# Mutating a nanobody against RaiA

The target is ribosome-associated translation inhibitor RaiA from a Chlorobiota bacterium.

Target sequence: MKFTITARHFKAWLELQDTLELKAIQFSKAHPHVTSTEVVLSEEHNKEVEFIVHVNHHVLNSKDSGHDFDKAIHAATDKMMAQLRKLREKQSDYRRM

Starting nanobody, numbered sequentially: QVQLQESGGGLVQPGGSLRLSCAASGSNTIIDEMGWYRQAPGKQREQVATITIGGRTDYADSVKGRFTISRDNAKNTVYLQMNSLKPEDTAVYYCNAQRDGPNGDLVYSWGQGTQVTVSS

Folding the sequences together gives this model.
């Protein structure tokens, strides 16, 4: 699984990158065919986190912001996990038909 | 997107040597800095060694004189020669690549890691 972090106009500190990697691992565990996770970070106004996850031929996106990156990460992660679980359920039901 | 693939980890006795390799693929992007980081169980990830495209290196104090980083810019590959290994070097070793993106963004890529175990 490919993992890339883009920090817009700032240097992402190591602990932030570690936290984001743990979320990428969580996404890979939620769906067996996750091929890449890209994270885009911004702090121009609020702390903003966008996850872009490739699952086979699907591209899933979640984005959220908050006063700090921890809150933005938590919210964007919840959105991505919901999408991954829903996609996995649809694919599982289709194959059983 | 840059994909990083580590290799060369394994089990080795104290005093032994290992050579880690990390190849970057997936685009013809210039990579400004490549390096190795490690994480032992229960500890935070730490820098081990880094090397810029111009050849400037930086080493953690704990590995100076024992580890040597080098890179092959034509292959976008970084190497870590690890000599005189100690049990304290036991960790998962991660490859990292840093580059400029368009519009002045900073882009970080990480490998999945390779286990190095130093024990009798």
């Amino acid at each position: 699984m490919k993992f890339t972090i883009t920090a817009r106009h700032f240097k992402a500190w190591l602990e932030l990158q570690d936290t984001l990697e743990l979320k990428a691992i969580q996404f890979s565990k939620a769906h067996p065919h996750v091929t890449s996770t890209e994270v885009v970070l911004s702090e121009e106004h609020n702390k903003e986190v966008e996850f872009i996850v490739h699952v086979n031929h699907h591209v899933l996106n979640s984005k959220d912001s908050g006063h700090d990156f921890d809150k933005a990460i938590h919210a964007a992660t919840d959105k991505m996990m919901a999408q991954l679980r829903k996609l996995r359920e649809k694919q599982s039901d289709y194959r059983r038909m | 997107q840059v994909q990083l693939q580590e290799s060369g980890g394994g089990l080795v006795q104290p005093g032994g040597s290992l050579r880690l390799s990390c190849a970057a693929s997936g685009s013809n992007t210039i990579i400004d800095e490549m390096g190795w980081y490690r994480q032992a169980p229960g500890k935070q990830r730490e820098q081990v060694a880094t090397i810029t495209i111009g050849g400037r290196t930086d080493y953690a104090d704990s590995v100076k004189g024992r580890f040597t980083i080098s890179r092959d810019n034509a292959k976008n590959t970084v190497y870590l020669q690890m000599n005189s290994l100690k049990p304290e070097d036991t960790a998962v070793y991660y490859c990292n690549a840093q580059r400029d993106g368009p519009n002045g963004d900073l882009v970080y890529s990480w490998g999945q890691g390779t286990q190095v175990t130093v024990s009798s």

All structures and binding outcomes here are computed rather than measured.

## Asp105Asn/Ser109Gly

Asp105Asn/Ser109Gly is predicted to make the nanobody bind much worse than the starting design, our first template. In the binder's CDR3 loop, Asp105 rests against target Thr6 and Arg8, while Ser109 grazes target Phe3 and Thr4. The variant cannot be placed reliably. Losing a negative charge near arginine and loosening the backbone with glycine could both contribute.

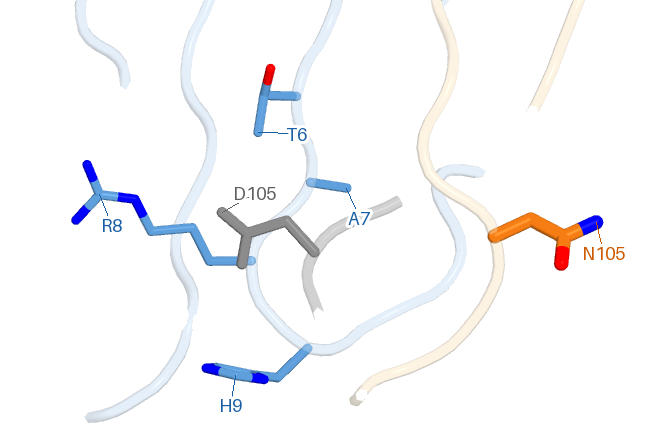
Asp105Asn laid onto the template's pose near target Thr6, Arg8 and His9, with the old side chain gray, the new one orange and target residues blue. Throughout, dashed lines are the polar contacts of just the one model drawn; only those that persist from model to model count as bonds in the text.

## Asp105Thr/Tyr108Arg

Asp105Thr/Tyr108Arg is expected to weaken binding sharply. In the template's CDR3, Tyr108 pairs backbones with target Ile5, lies against Ile5, Ala12 and Gln17, and hydrogen-bonds to the Ala12 backbone. No dependable pose remains. Arginine probably suits this partly nonpolar site poorly, though the loss of Asp105 may also matter.

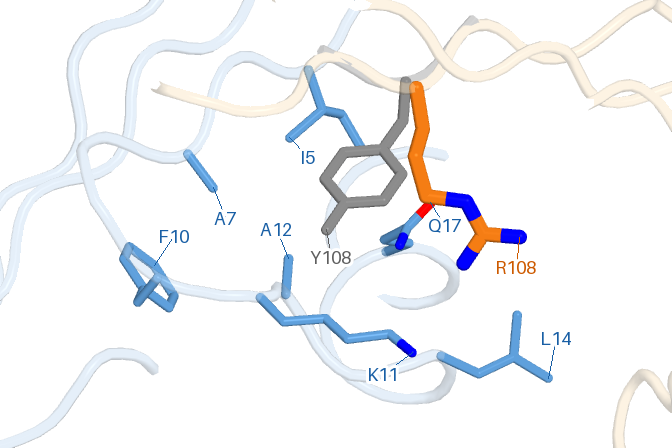
Tyr108Arg laid onto the template's pose near target Ile5, Ala12 and Gln17.

## Leu106Phe/Tyr108Phe

For Leu106Phe/Tyr108Phe, the binding prediction is essentially unchanged, so the template stays. CDR3 residue 106 keeps its backbone hydrogen bond with target Ala7, and its ring extends contact from target Lys11 to His9 and Phe10. Phe108 loses the hydrogen bond to target Ala12 but retains the packing and adds Lys11. Binder Gln112 gains a bond to the target's Met1 backbone. The tyrosine hydroxyl seems dispensable here, although gains may mask its loss.

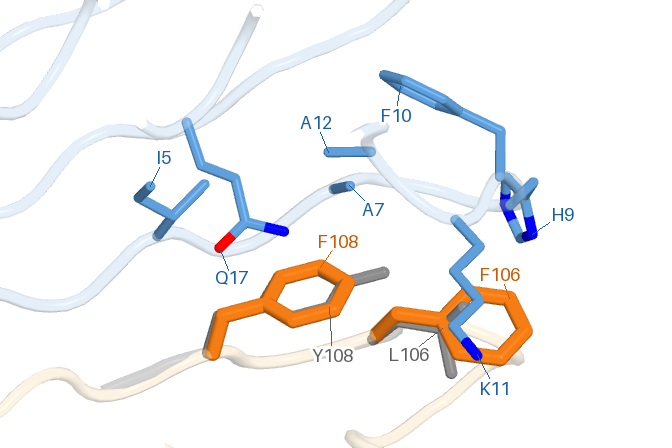
Leu106Phe/Tyr108Phe with target Ile5, Ala7, Phe10, Lys11 and Ala12.

## Val107Ile

Following Val107Ile, predicted binding is about the same, and the template keeps valine. This CDR3 side chain sits against target Thr6, whereas isoleucine only brushes Thr4, Ile5 and Thr6. Both are branched and suit a strand-like backbone, which may make them interchangeable.

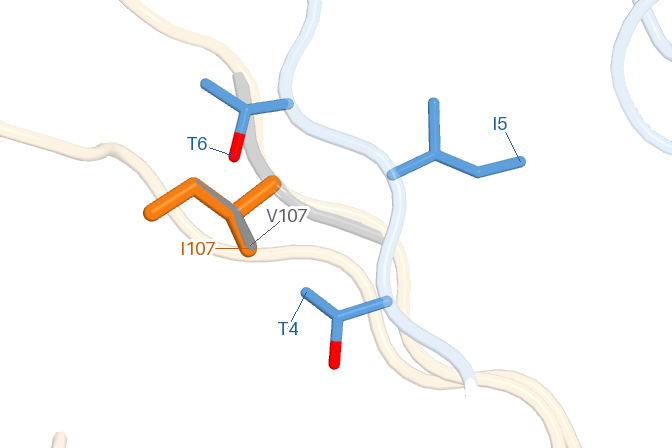
Val107Ile beside target Thr4, Ile5 and Thr6.

## Leu106Trp/Ser109Thr

With Leu106Trp/Ser109Thr, binding is likely to be comparable, and neither mutation is kept. Trp106 repeats leucine's contacts with target Ala7 and Lys11, and Thr109 skims target Phe3 and Thr4 as serine does. Position 106 apparently has room for a large ring, but this one finds no new partner.

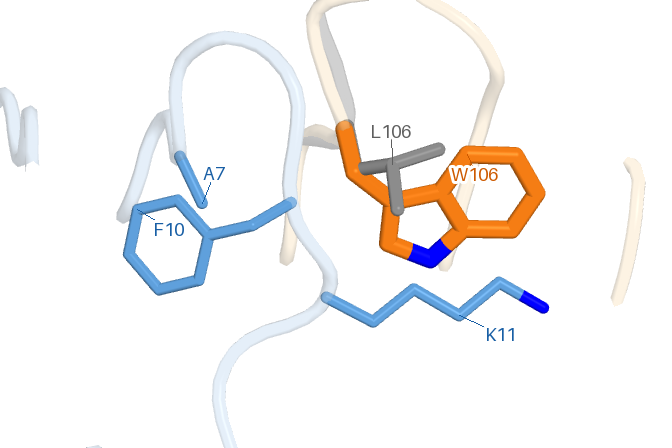
Leu106Trp near target Ala7, Phe10 and Lys11.

## Tyr108Asn

The Tyr108Asn variant loses much of the template's predicted binding strength and has no reliable pose. A small polar amide cannot cover target Ile5, Ala12 and Gln17 as a ring does. Because this mutation stands alone, it is good evidence that side chain 108 anchors the modelled interface.

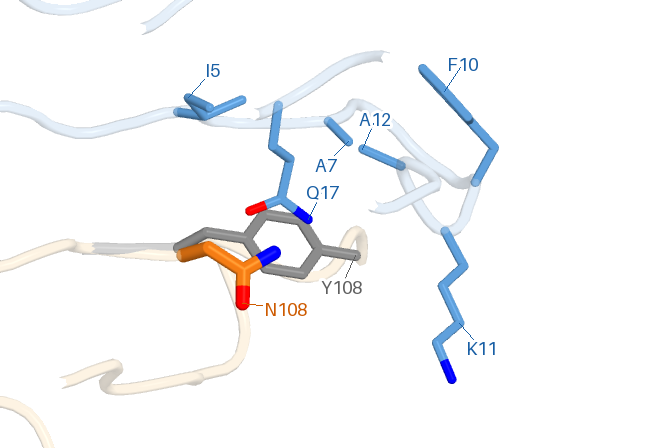
Tyr108Asn laid onto the template's pose near target Ile5, Ala12 and Gln17.

## Gln98Glu

Gln98Glu makes the nanobody a better predicted binder and gives us a new template. Gln98, in CDR3, has no lasting contact with the target, but glutamate forms a salt bridge with target Lys11. The two side chains are nearly identical in size, so the added charge probably explains the gain.

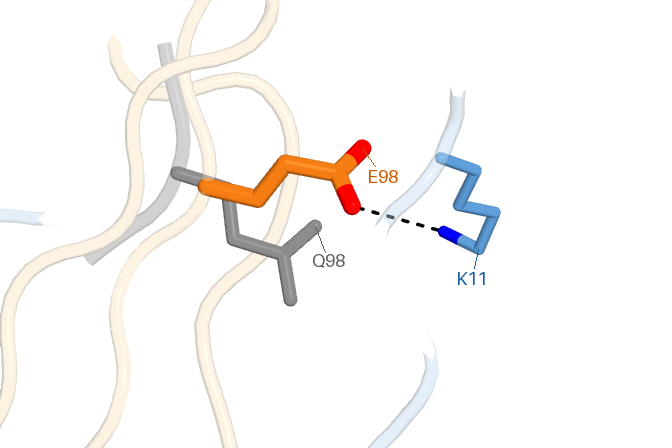
Gln98Glu with target Lys11.

## Asn96Leu/Val107Phe/Tyr108Ile

Asn96Leu/Val107Phe/Tyr108Ile is expected to weaken binding greatly. The mutations replace CDR3's light touch from Asn96 on target Gln17, valine's contact with target Thr6, and the anchoring ring. No trustworthy pose emerges. Isoleucine may lack the ring's reach and flat face, but three simultaneous changes prevent assigning blame.

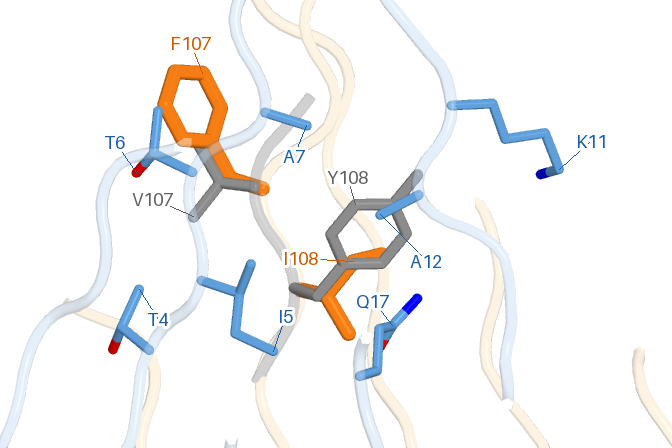
Val107Phe/Tyr108Ile laid onto the template's pose near target Thr4, Ile5, Thr6 and Ala12.

## Leu106Gly

For Leu106Gly, the prediction is weaker binding than the template's. Glycine keeps the backbone bond with target Ala7 and adds one with Phe10, but loses the packing against Lys11. Binder Asp100 gains a salt bridge with target Lys11, while binder Asn103 and Asp105 reach target His9. These additions apparently cannot offset a missing side chain and a more flexible loop.

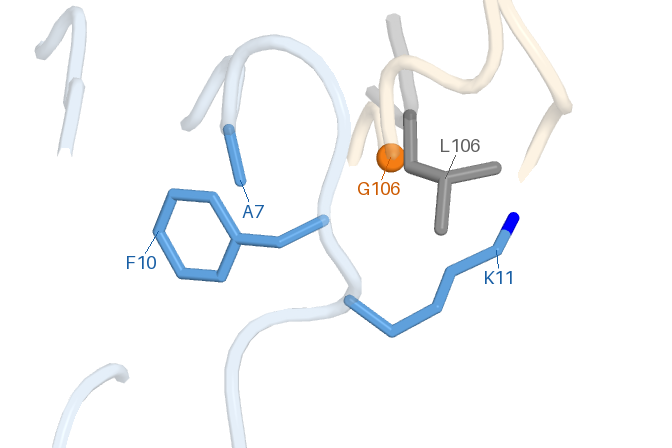
Leu106Gly near target Ala7, Phe10 and Lys11.

## Asp105Glu/Leu106Gly/Tyr108Phe

Following Asp105Glu/Leu106Gly/Tyr108Phe, predicted binding falls steeply, and the complex has no dependable pose. The design lengthens the acid beside target Arg8, removes a side chain from target Lys11 and deletes the hydroxyl near target Ala12. Glycine alone costs less, so one or both of the other mutations likely add to the damage.

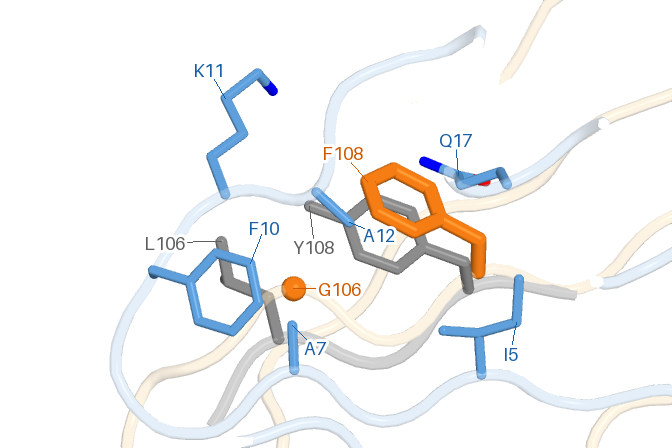
Leu106Gly/Tyr108Phe laid onto the template's pose near target Ile5, Ala7, Lys11 and Ala12.

## Arg99Glu/Leu106Tyr/Val107Ile

With Arg99Glu/Leu106Tyr/Val107Ile, binding is likely to be better, and all three join the template. Tyr106 keeps the backbone bond with target Ala7 and covers Phe10 as well as Lys11. Ile107 again touches the target strand lightly. Binder Gly104 gains a backbone bond with target His9, and binder Gln1 meets target Thr4.

CDR3 position 99 makes no steady contact before or after, although reversing its charge might suit the nearby basic target loop. Val107Ile is neutral alone, which points toward the other mutations without separating them.

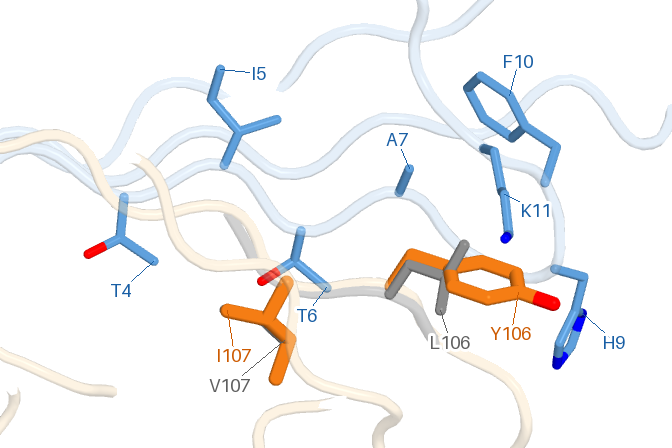
Leu106Tyr/Val107Ile with target Thr6, Ala7, Phe10 and Lys11.

## Asp105Glu/Tyr106Leu

The Asp105Glu/Tyr106Leu variant loses considerable predicted strength against the template. Glu105 keeps the packing on target Thr6 and Arg8 and forms a salt bridge with Arg8. However, Leu106 gives up target Phe10, and binder Asn103 loses its backbone hydrogen bond to target His9. The longer acid, the missing ring or both may disturb the loop's fit, so a new salt bridge guarantees little.

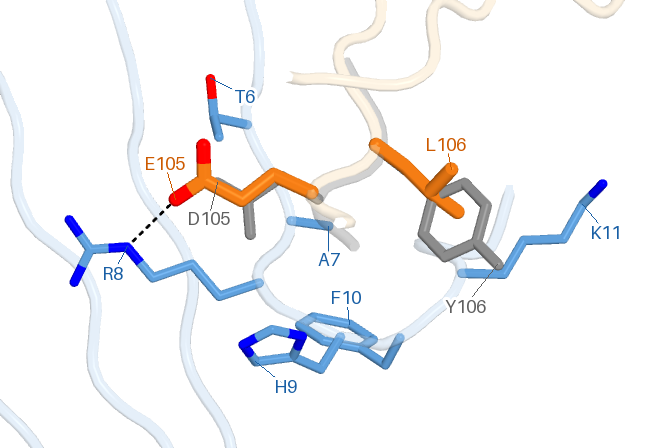
Asp105Glu/Tyr106Leu with target Thr6, Arg8, Phe10 and Lys11.

## Arg56Ile/Gly101Leu

Arg56Ile/Gly101Leu makes the nanobody bind better in the prediction, and both mutations enter the template. Neither position 56 in CDR2 nor position 101 in CDR3 steadily touches the target, before or after. Contacts therefore do not explain the gain, although reduced positive charge or a stiffer loop might.

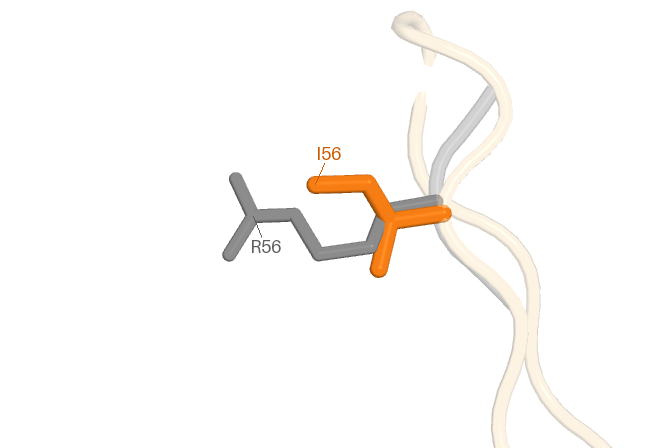
Arg56Ile, with no target residue close enough to draw.

## Gly104His/Tyr108Ser

Gly104His/Tyr108Ser is expected to weaken binding severely. His104 preserves the backbone bond with target His9. Ser108 still pairs with target Ile5 and hydrogen-bonds to Gln17, but the ring's packing and its bond to Ala12 disappear. Binder Trp110 gains a backbone bond with target Phe3, while binder Glu98 loses its salt bridge and Arg45 its packing on target Asp18. The missing ring is the likeliest cause, though histidine may contribute.

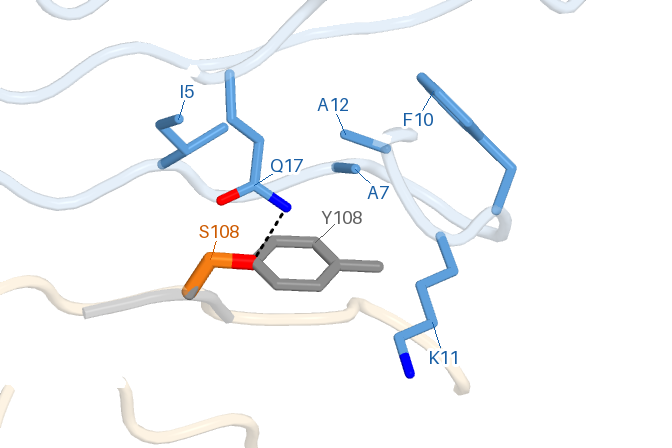
Tyr108Ser near target Ile5, Ala12 and Gln17.

## Ile107Phe

For Ile107Phe, predicted binding is weakened relative to the template. Phenylalanine settles against target Thr4, replacing light contact along Thr4, Ile5 and Thr6. Binder Asp105 gains hydrogen bonds to target His9, but framework Arg45 loses its packing on target Asp18. The bulky ring may shift how the nanobody sits.

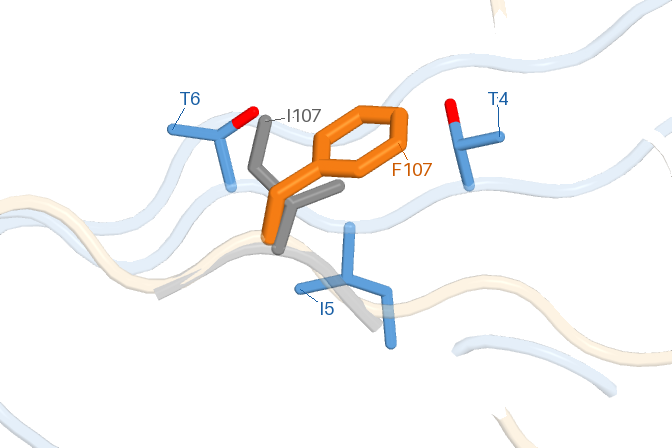
Ile107Phe beside target Thr4, Ile5 and Thr6.

## Asn103Leu/Tyr106Arg

Following Asn103Leu/Tyr106Arg, predicted binding is reduced, and the template stays. Leu103, in CDR3, retains the backbone bond to target His9. Arg106 keeps its contacts with target Ala7 and Lys11, but loses Phe10 and brings a positive charge close to the lysine. Binder Glu98 also loses its salt bridge there. Repulsion is a plausible cause, although arginine is not tested alone.

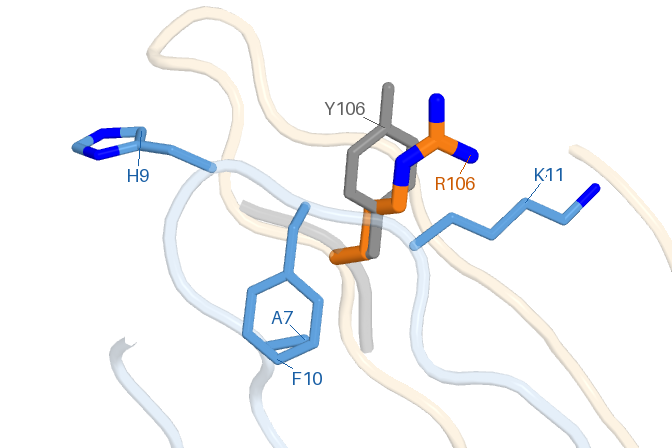
Tyr106Arg near target Ala7, Phe10 and Lys11.

## What RaiA wants from a binder

The best design carries Arg56Ile/Gln98Glu/Arg99Glu/Gly101Leu/Leu106Tyr/Val107Ile. It has a confidently modelled interface and is predicted to bind far better than the starting nanobody.

Final sequence: QVQLQESGGGLVQPGGSLRLSCAASGSNTIIDEMGWYRQAPGKQREQVATITIGGITDYADSVKGRFTISRDNAKNTVYLQMNSLKPEDTAVYYCNAEEDLPNGDYIYSWGQGTQVTVSS

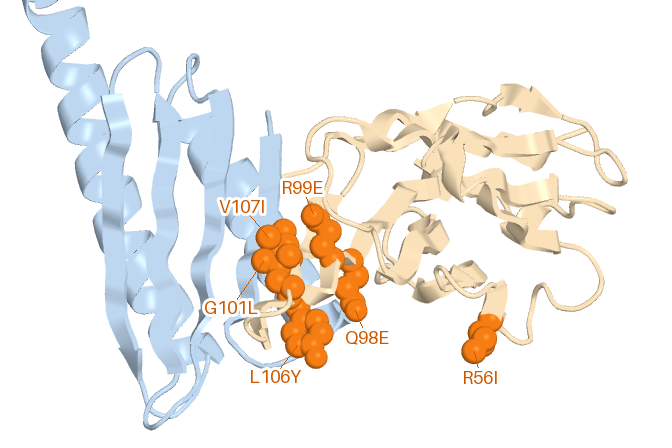
The final complex, with the target pale blue, the binder pale orange and side chains that differ from the start as orange spheres.

The predictions favor a CDR3 running along the target's first strand and the following loop, with binder residues 108, 106 and 104 pairing backbones with target Ile5, Ala7 and His9. Position 108 wants an aromatic ring against target Ile5, Ala12 and Gln17. Position 106 accepts several bulky, uncharged side chains, and the best design uses tyrosine against target Phe10 and Lys11.

Acidic residues suit the target's basic loop, with binder Glu98 meeting Lys11 and binder Asp105 meeting Arg8. Every design replacing Asp105 fares much worse, even with glutamate, though always alongside other mutations. Position 107 prefers valine or isoleucine.

The framework supplies further contacts that no mutation tests. Binder Trp110 meets target Phe3, Leu14 and Gln17, Tyr37 meets target Leu14, Gln3 meets target Lys2, and Arg45 forms salt bridges with target Asp18 and Glu21.

The predictions argue against removing the ring at 108, placing glycine or a positive charge at 106, or putting a bulky ring at 107.